# Minibinder mutations against the intracellular domain of MgtE

The binder covered a largely helical surface of an MgtE magnesium transporter intracellular domain protein from a Bacilli bacterium. Prolines, phenylalanines and valines made up much of this surface, with charged residues alongside. No binder here was made or tested; all structures and binding effects are predictions.

Target sequence: MDIKKIIPFLDDESLNLLVDKALEGKISESELVYALPFLSQEHITKVYQAIVEKRITFKIEVLLPFMSEALVEDLYSKVINKETDIIDEAVILPFLKPDKIKSMFINYINKL

Starting binder, 67 residues: SNNRELLKLLADFLIGAMALAENGSKEERDEFIKEIEEIEEEIKDDMDEEDKRIFEAMKLYIKKVLQ

Predicted structure:
């Protein structure tokens, strides 16, 4: 069965199962990417946490366009604090909102 | 915004980029990037400011992966 063709038609229960299998390492990266537009933010958060915690080996970069502002900020914070090394901080910057970048800079400069 | 059609398009671009990074010639990679830019031009009036920012970020990532 070519699951990529049926992913757009899956209900929430089936998408939950797809995500569960992805977290078990049983779904390929290309299959997961095909599913990303249909996943809820709860699903995206679970996948994000699993990647950051190194429980699965998907490239975090493929998730970035689908991540909420809060998740992008969490990832950036972890990278600059050296809590994770899964991605170069420069790759994250384009996904941060301009207002957030400004506030992080202001906070940094005021602590000097 | 998180337009579902935009997100589907970005997923297709990512799939294509991963395949070309693994098995693509320089000519195929260059043509793929050109195709993305042509599609960007075609849909730019349908994207709000957030959509344009996300599209540009994805395009830059794909260009880096395929360089």
């Amino acid at each position: 069965m070519d699951i990529k063709k049926i992913i757009p038609f899956l209900d929430d229960e089936s998408l939950n199962l797809l995500v569960d299998k992805a977290l078990e390492g049983k779904i390929s990266e290309s299959e997961l990417v095909y599913a990303l537009p249909f996943l809820s933010q709860e699903h995206i958060t679970k996948v994000y946490q699993a990647i950051v915690e190194k429980r699965i080996t998907f490239k975090i970069e493929v998730l970035l366009p689908f991540m909420s502002e809060a998740l992008v900020e969490d990832l950036y914070s972890k990278v600059i604090n050296k809590e994770t090394d899964i991605i170069d901080e420069a790759v994250i910057l384009p996904f941060l909102k301009p207002d957030k970048i400004k506030s992080m800079f202001i906070n940094y400069i005021n602590k000097l | 915004s998180n337009n579902r059609e935009l997100l589907k398009l970005l997923a297709d671009f990512l799939i294509g980029a991963m395949a070309l990074a693994e098995n693509g010639s320089k000519e195929e990679r260059d043509e793929f990037i050109k195709e993305i830019e042509e599609i960007e031009e075609e849909i730019k009036d349908d994207m709000d400011e957030e959509d344009k920012r996300i599209f540009e970020a994805m395009k830059l990532y794909i260009k880096k992966v395929l360089q």

At the start, the binder's helix 1 lay along target Val33, Pro37 and Phe38, while helix 3 met target Glu61, Pro65, Pro94 and Phe95. Each step mutated the reference, meaning the best binder so far, and was compared with it.

## 1. Leu7Tyr

Leu7Tyr, in helix 1, ranked worse. Leucine had rested against target Pro37 and Phe66, whereas the variant could not be placed reliably on the target. A rigid aromatic ring may have been too bulky there.

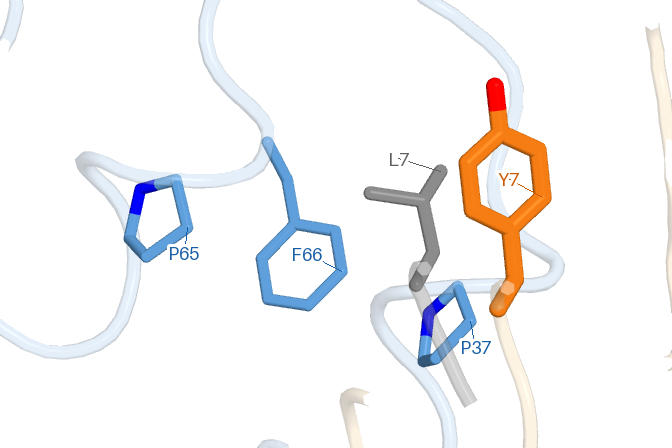
Leu7Tyr near target Pro37, Pro65 and Phe66, with the old side chain gray, the new one orange and target residues blue. Throughout, dashed lines are the polar contacts of just the one model drawn; the discussion ignores those that don't recur across predictions.

## 2. Met58Tyr

Predicted affinity fell sharply with Met58Tyr, in helix 3. Methionine had touched target Pro65, and tyrosine left the binding position uncertain. Methionine can bend around a neighbour in ways that a ring cannot, which may explain the loss.

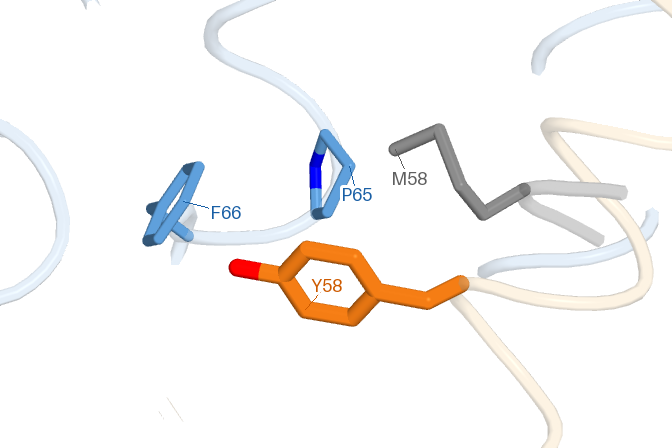
Met58Tyr near target Pro65 and Phe66.

## 3. Leu7Lys

Leu7Lys was predicted to strengthen binding and became the reference. Lysine kept leucine's contacts with target Pro37 and Phe66, so the contacts alone did not explain the gain. Its hydrocarbon stem can cover nonpolar residues while its charged tip stays in water, possibly a better match for this site.

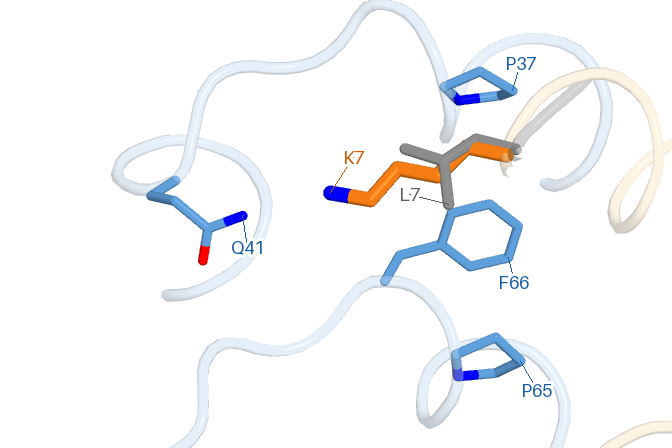
Leu7Lys near target Pro37, Gln41, Pro65 and Phe66.

## 4. Tyr61Glu

Tyr61Glu, in helix 3, ranked far worse. The binder's tyrosine had lain against the target's Glu61, and no dependable arrangement emerged without it. Losing the broad ring probably mattered, and a negative charge near the target's glutamate may have added to the cost.

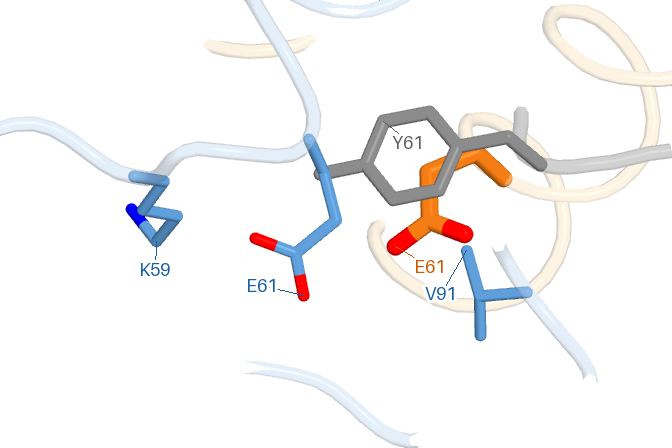
Binder Tyr61Glu near target Lys59, Glu61 and Val91.

## 5. Ala57Gly

With Ala57Gly, in helix 3, predicted affinity rose greatly, and the mutation was carried forward. Alanine had contacted target Pro94 and Phe95, which glycine only grazed, while binder Leu14 gained a contact with target Val62. Glycine usually destabilizes helices, but removing the methyl group may have let the binder settle more comfortably against the target.

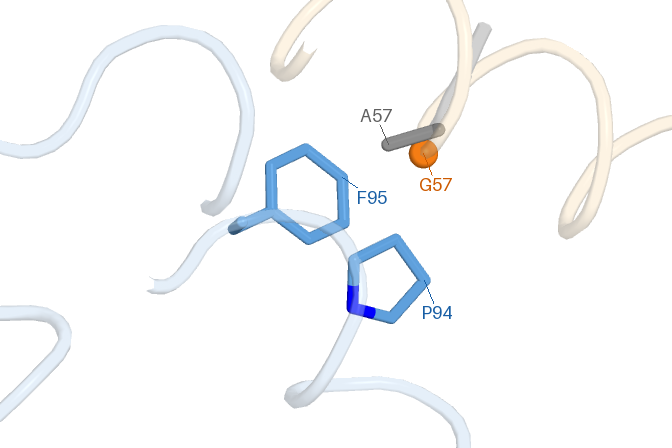
Ala57Gly near target Pro94 and Phe95.

## 6. Met58Tyr

Met58Tyr, now beside Gly57, was predicted to weaken binding greatly. Methionine had only brushed target Pro65 and Phe95, yet the tyrosine variant had no well-defined position on the target. Light contact evidently did not guarantee room for a larger residue.

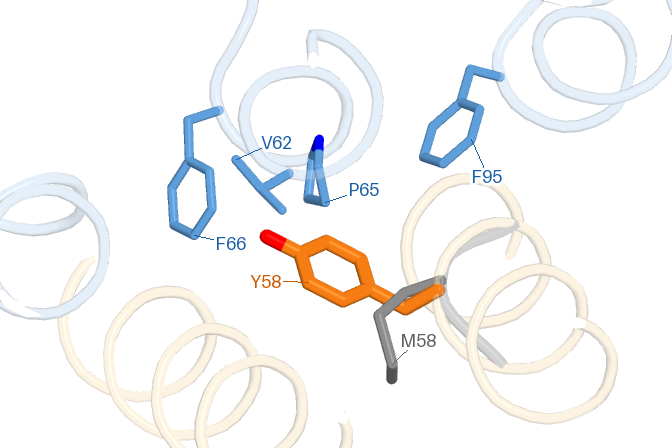
Met58Tyr near target Val62, Pro65, Phe66 and Phe95, with the variant laid onto the earlier design's pose.

## 7. Val65Glu

Val65Glu, in helix 3, left predicted affinity about the same and was not kept. Valine had made no consistent contact with the target, while glutamate formed a salt bridge with target Lys59. Exposed charge pairs often yield little, because water already satisfies both partners.

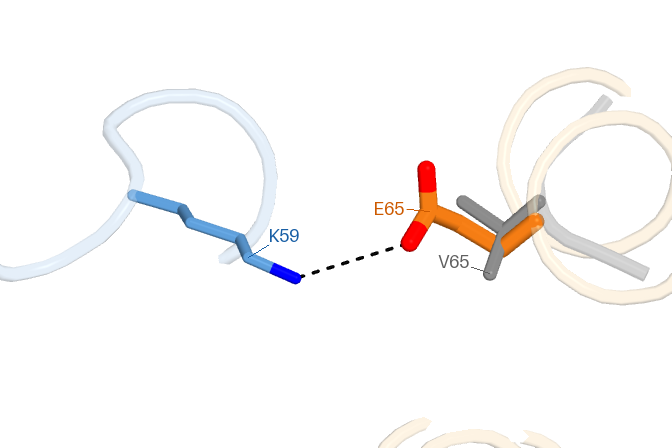
Val65Glu near target Lys59.

## 8. Lys8Ile

Lys8Ile, in helix 1, ranked far better and became the reference. Lysine had touched target Pro37 and Phe38. In a shifted pose, isoleucine kept Phe38 and reached target Pro8 instead of Pro37. Binder Arg4 gained contacts with target Pro8 and Phe9, including a hydrogen bond to the Pro8 backbone.

The shift also separated binder Lys7 from target Phe66, binder Ala11 from target Val33, and binder Leu14 from target Val62. A compact hydrophobic side chain between the proline and phenylalanine rings, supported by the arginine, apparently outweighed those losses.

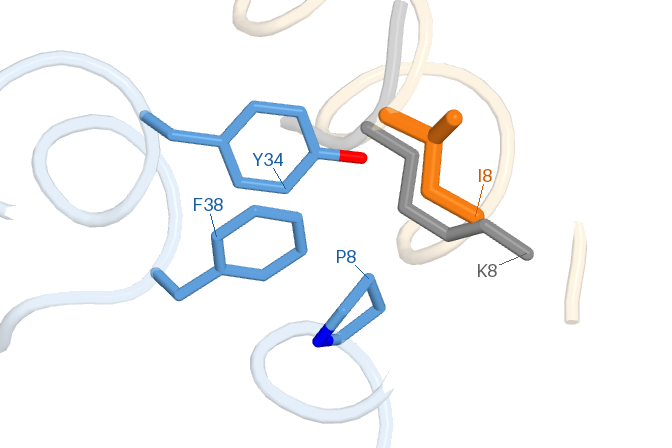
Lys8Ile near target Pro8, Tyr34 and Phe38, with the old binder laid onto the new pose.

## 9. Leu60Ile

Leu60Ile, in helix 3, ranked about level, so leucine stayed. Isoleucine kept the contact with target Phe95 and added one with Pro94. The two similarly sized hydrophobic residues seemed to serve this patch equally well.

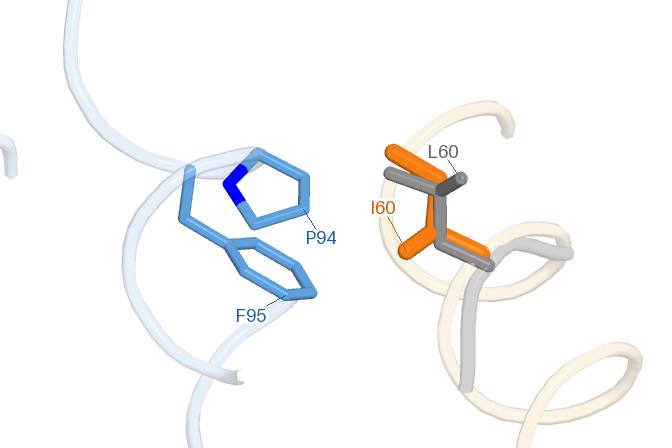
Leu60Ile near target Pro94 and Phe95.

## 10. Leu10Phe

Predicted affinity hardly changed with Leu10Phe, in helix 1, and the reference stood. Both side chains touched target Pro37, and binder Met58 gained contacts with target Pro65 and Phe66. The site accommodated a ring without an evident benefit.

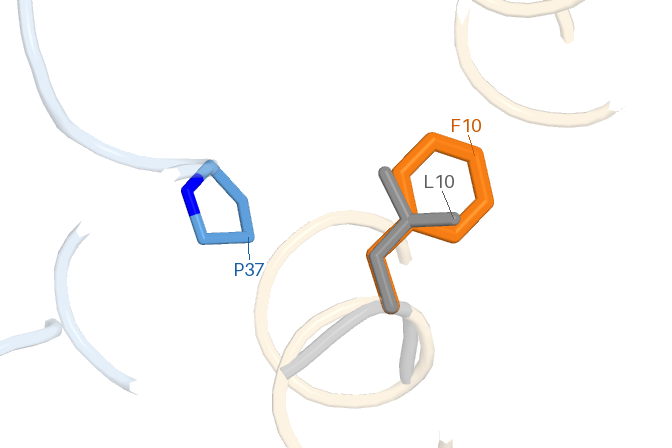
Leu10Phe near target Pro37.

## 11. Leu14Tyr

Leu14Tyr, in helix 1, was predicted to weaken binding greatly. Tyrosine kept leucine's contacts with target Val33 and Phe66, reached Val62 and Pro65, and hydrogen-bonded to the Val62 backbone. Binder Arg53 also gained a hydrogen bond to the target's Met67 backbone, and binder Leu60 reached target Pro94.

However, binder Ile8, Ile15 and Met18 lost contact with target Phe38, Tyr34 and Ser30, respectively. The larger ring may have secured its own contacts by disturbing the fit along helix 1.

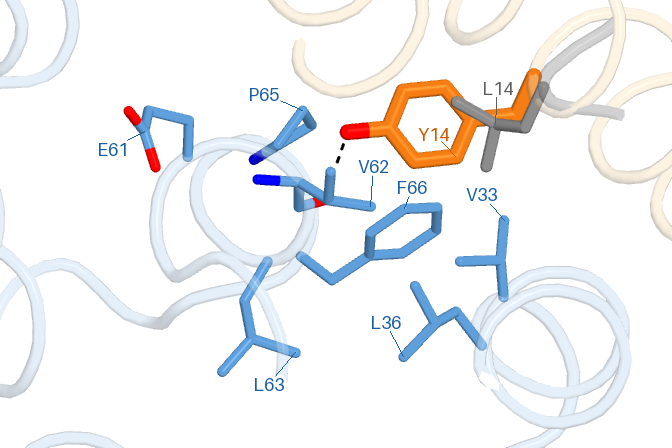
Leu14Tyr near target Val33, Val62, Pro65 and Phe66.

## 12. Lys7Thr

Lys7Thr caused a large fall in predicted affinity. Lysine had covered target Pro37 and Phe38, whereas threonine met Pro37 and Phe66 in a shifted pose. Binder Arg4 lost its hydrogen bond and its contacts with target Pro8 and Phe9, moving to Phe38. Binder Ile8 and Ala11 regained target Pro37 and Val33, respectively, resembling the earlier arrangement. Together with the leucine and tyrosine results, this suggested that position 7 suited a long, flexible side chain.

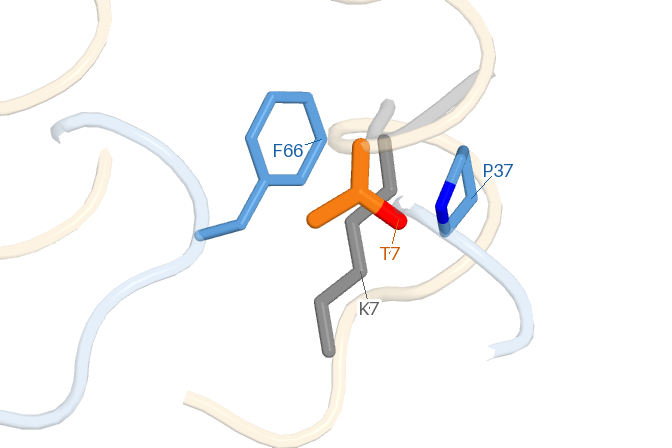
Lys7Thr near target Pro37 and Phe66, with the old binder laid onto the new pose.

## 13. Met58Tyr

Met58Tyr, this time with Ile8 present, ranked far worse. Methionine had made only slight contact with target Pro65, and tyrosine again left the complex poorly defined. The same result in each background suggested a lack of room, either at the interface or within the binder.

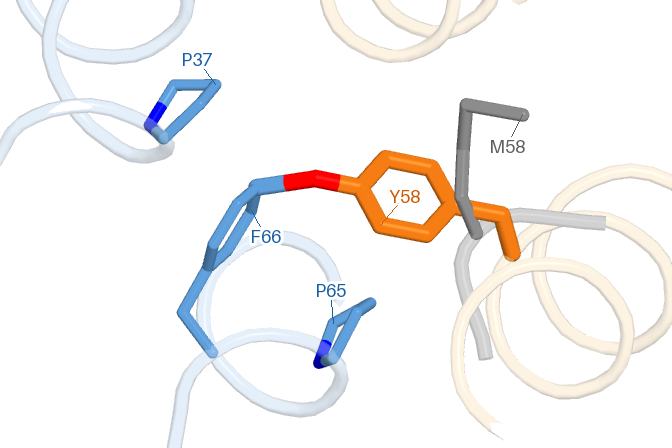
Met58Tyr near target Pro37, Pro65 and Phe66.

## 14. Gly57Ala

Predicted affinity dropped steeply with the reversion Gly57Ala. Alanine made fuller contact with target Pro65 and Phe95, which glycine had just skimmed. The loss came even though binder Arg53 no longer lay close to the similarly charged target Lys97. This agreed with step 5: even a methyl group seemed to hinder the fit.

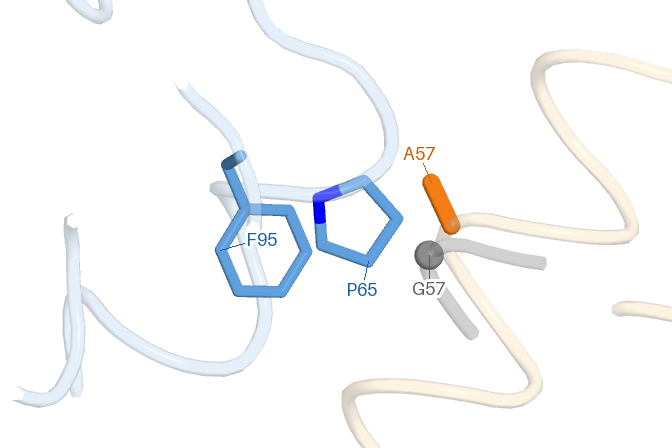
Gly57Ala near target Pro65 and Phe95.

## 15. Leu14Glu

Leu14Glu ranked worse. Glutamate gave up leucine's contacts with target Val33 and Phe66 and touched Val62 instead. The pose shifted, with binder Arg4 leaving target Pro8 and Phe9 for Phe38 and losing its hydrogen bond. Binder Lys7 regained target Phe66, and binder Ile8 reached target Pro37. A carboxylate was probably a poor match for this nonpolar patch.

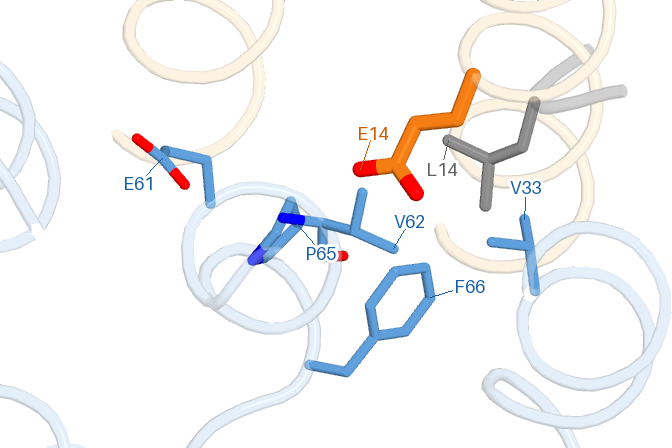
Leu14Glu near target Val33, Val62 and Phe66.

## 16. Tyr61Lys

Tyr61Lys was predicted to weaken binding severely. Tyrosine had rested against target Glu61 and Val62, and the lysine variant could not be positioned with any certainty. Since both charges had fared badly here, the missing ring was a likelier cause than charge repulsion alone.

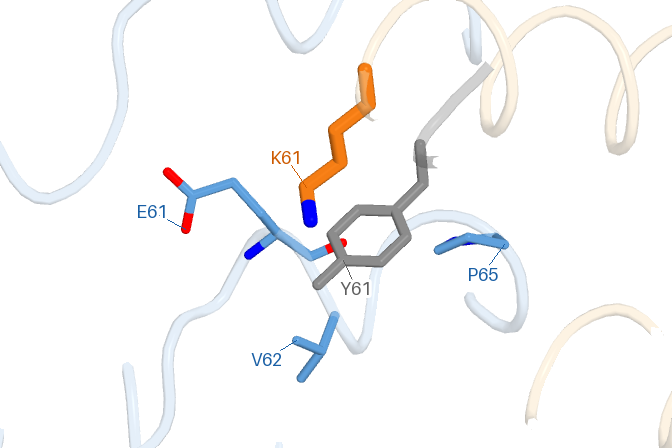
Binder Tyr61Lys near target Glu61, Val62 and Pro65.

## The final design

The best design came from step 8 and carried Leu7Lys + Ala57Gly + Lys8Ile. It ranked far better than the start, and its interface was predicted with confidence.

Final binder: SNNRELKILLADFLIGAMALAENGSKEERDEFIKEIEEIEEEIKDDMDEEDKRIFEGMKLYIKKVLQ

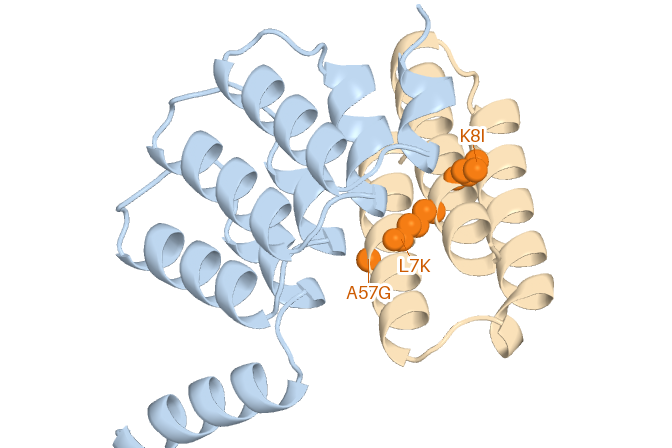
The final complex, with the target pale blue, the binder pale orange and side chains that differ from the start as orange spheres.

## What this target wants from a binder

On binder helix 1, the predictions favored a flexible lysine at position 7, across target Pro37 and Phe38, and a hydrophobic isoleucine at 8, against target Pro8 and Phe38. That arrangement let binder Arg4 hydrogen-bond to the target's Pro8 backbone. Position 14 suited a medium-sized nonpolar leucine against target Val33 and Phe66. Binder Ala11, Ile15 and Met18 completed this face but were never varied.

On binder helix 3, the predictions favored glycine at 57, near target Pro65 and Phe95, methionine over tyrosine at 58, and tyrosine at 61 against target Glu61 and Val62. Binder positions 10, 60 and 65 tolerated the changes tried.

The predictions argued against tyrosine at binder positions 7, 14 and 58, threonine at 7, even alanine at 57, glutamate at 14, and either charge at 61. Added contacts, hydrogen bonds and salt bridges did not reliably raise predicted affinity; the fit of both helices together appeared to matter more.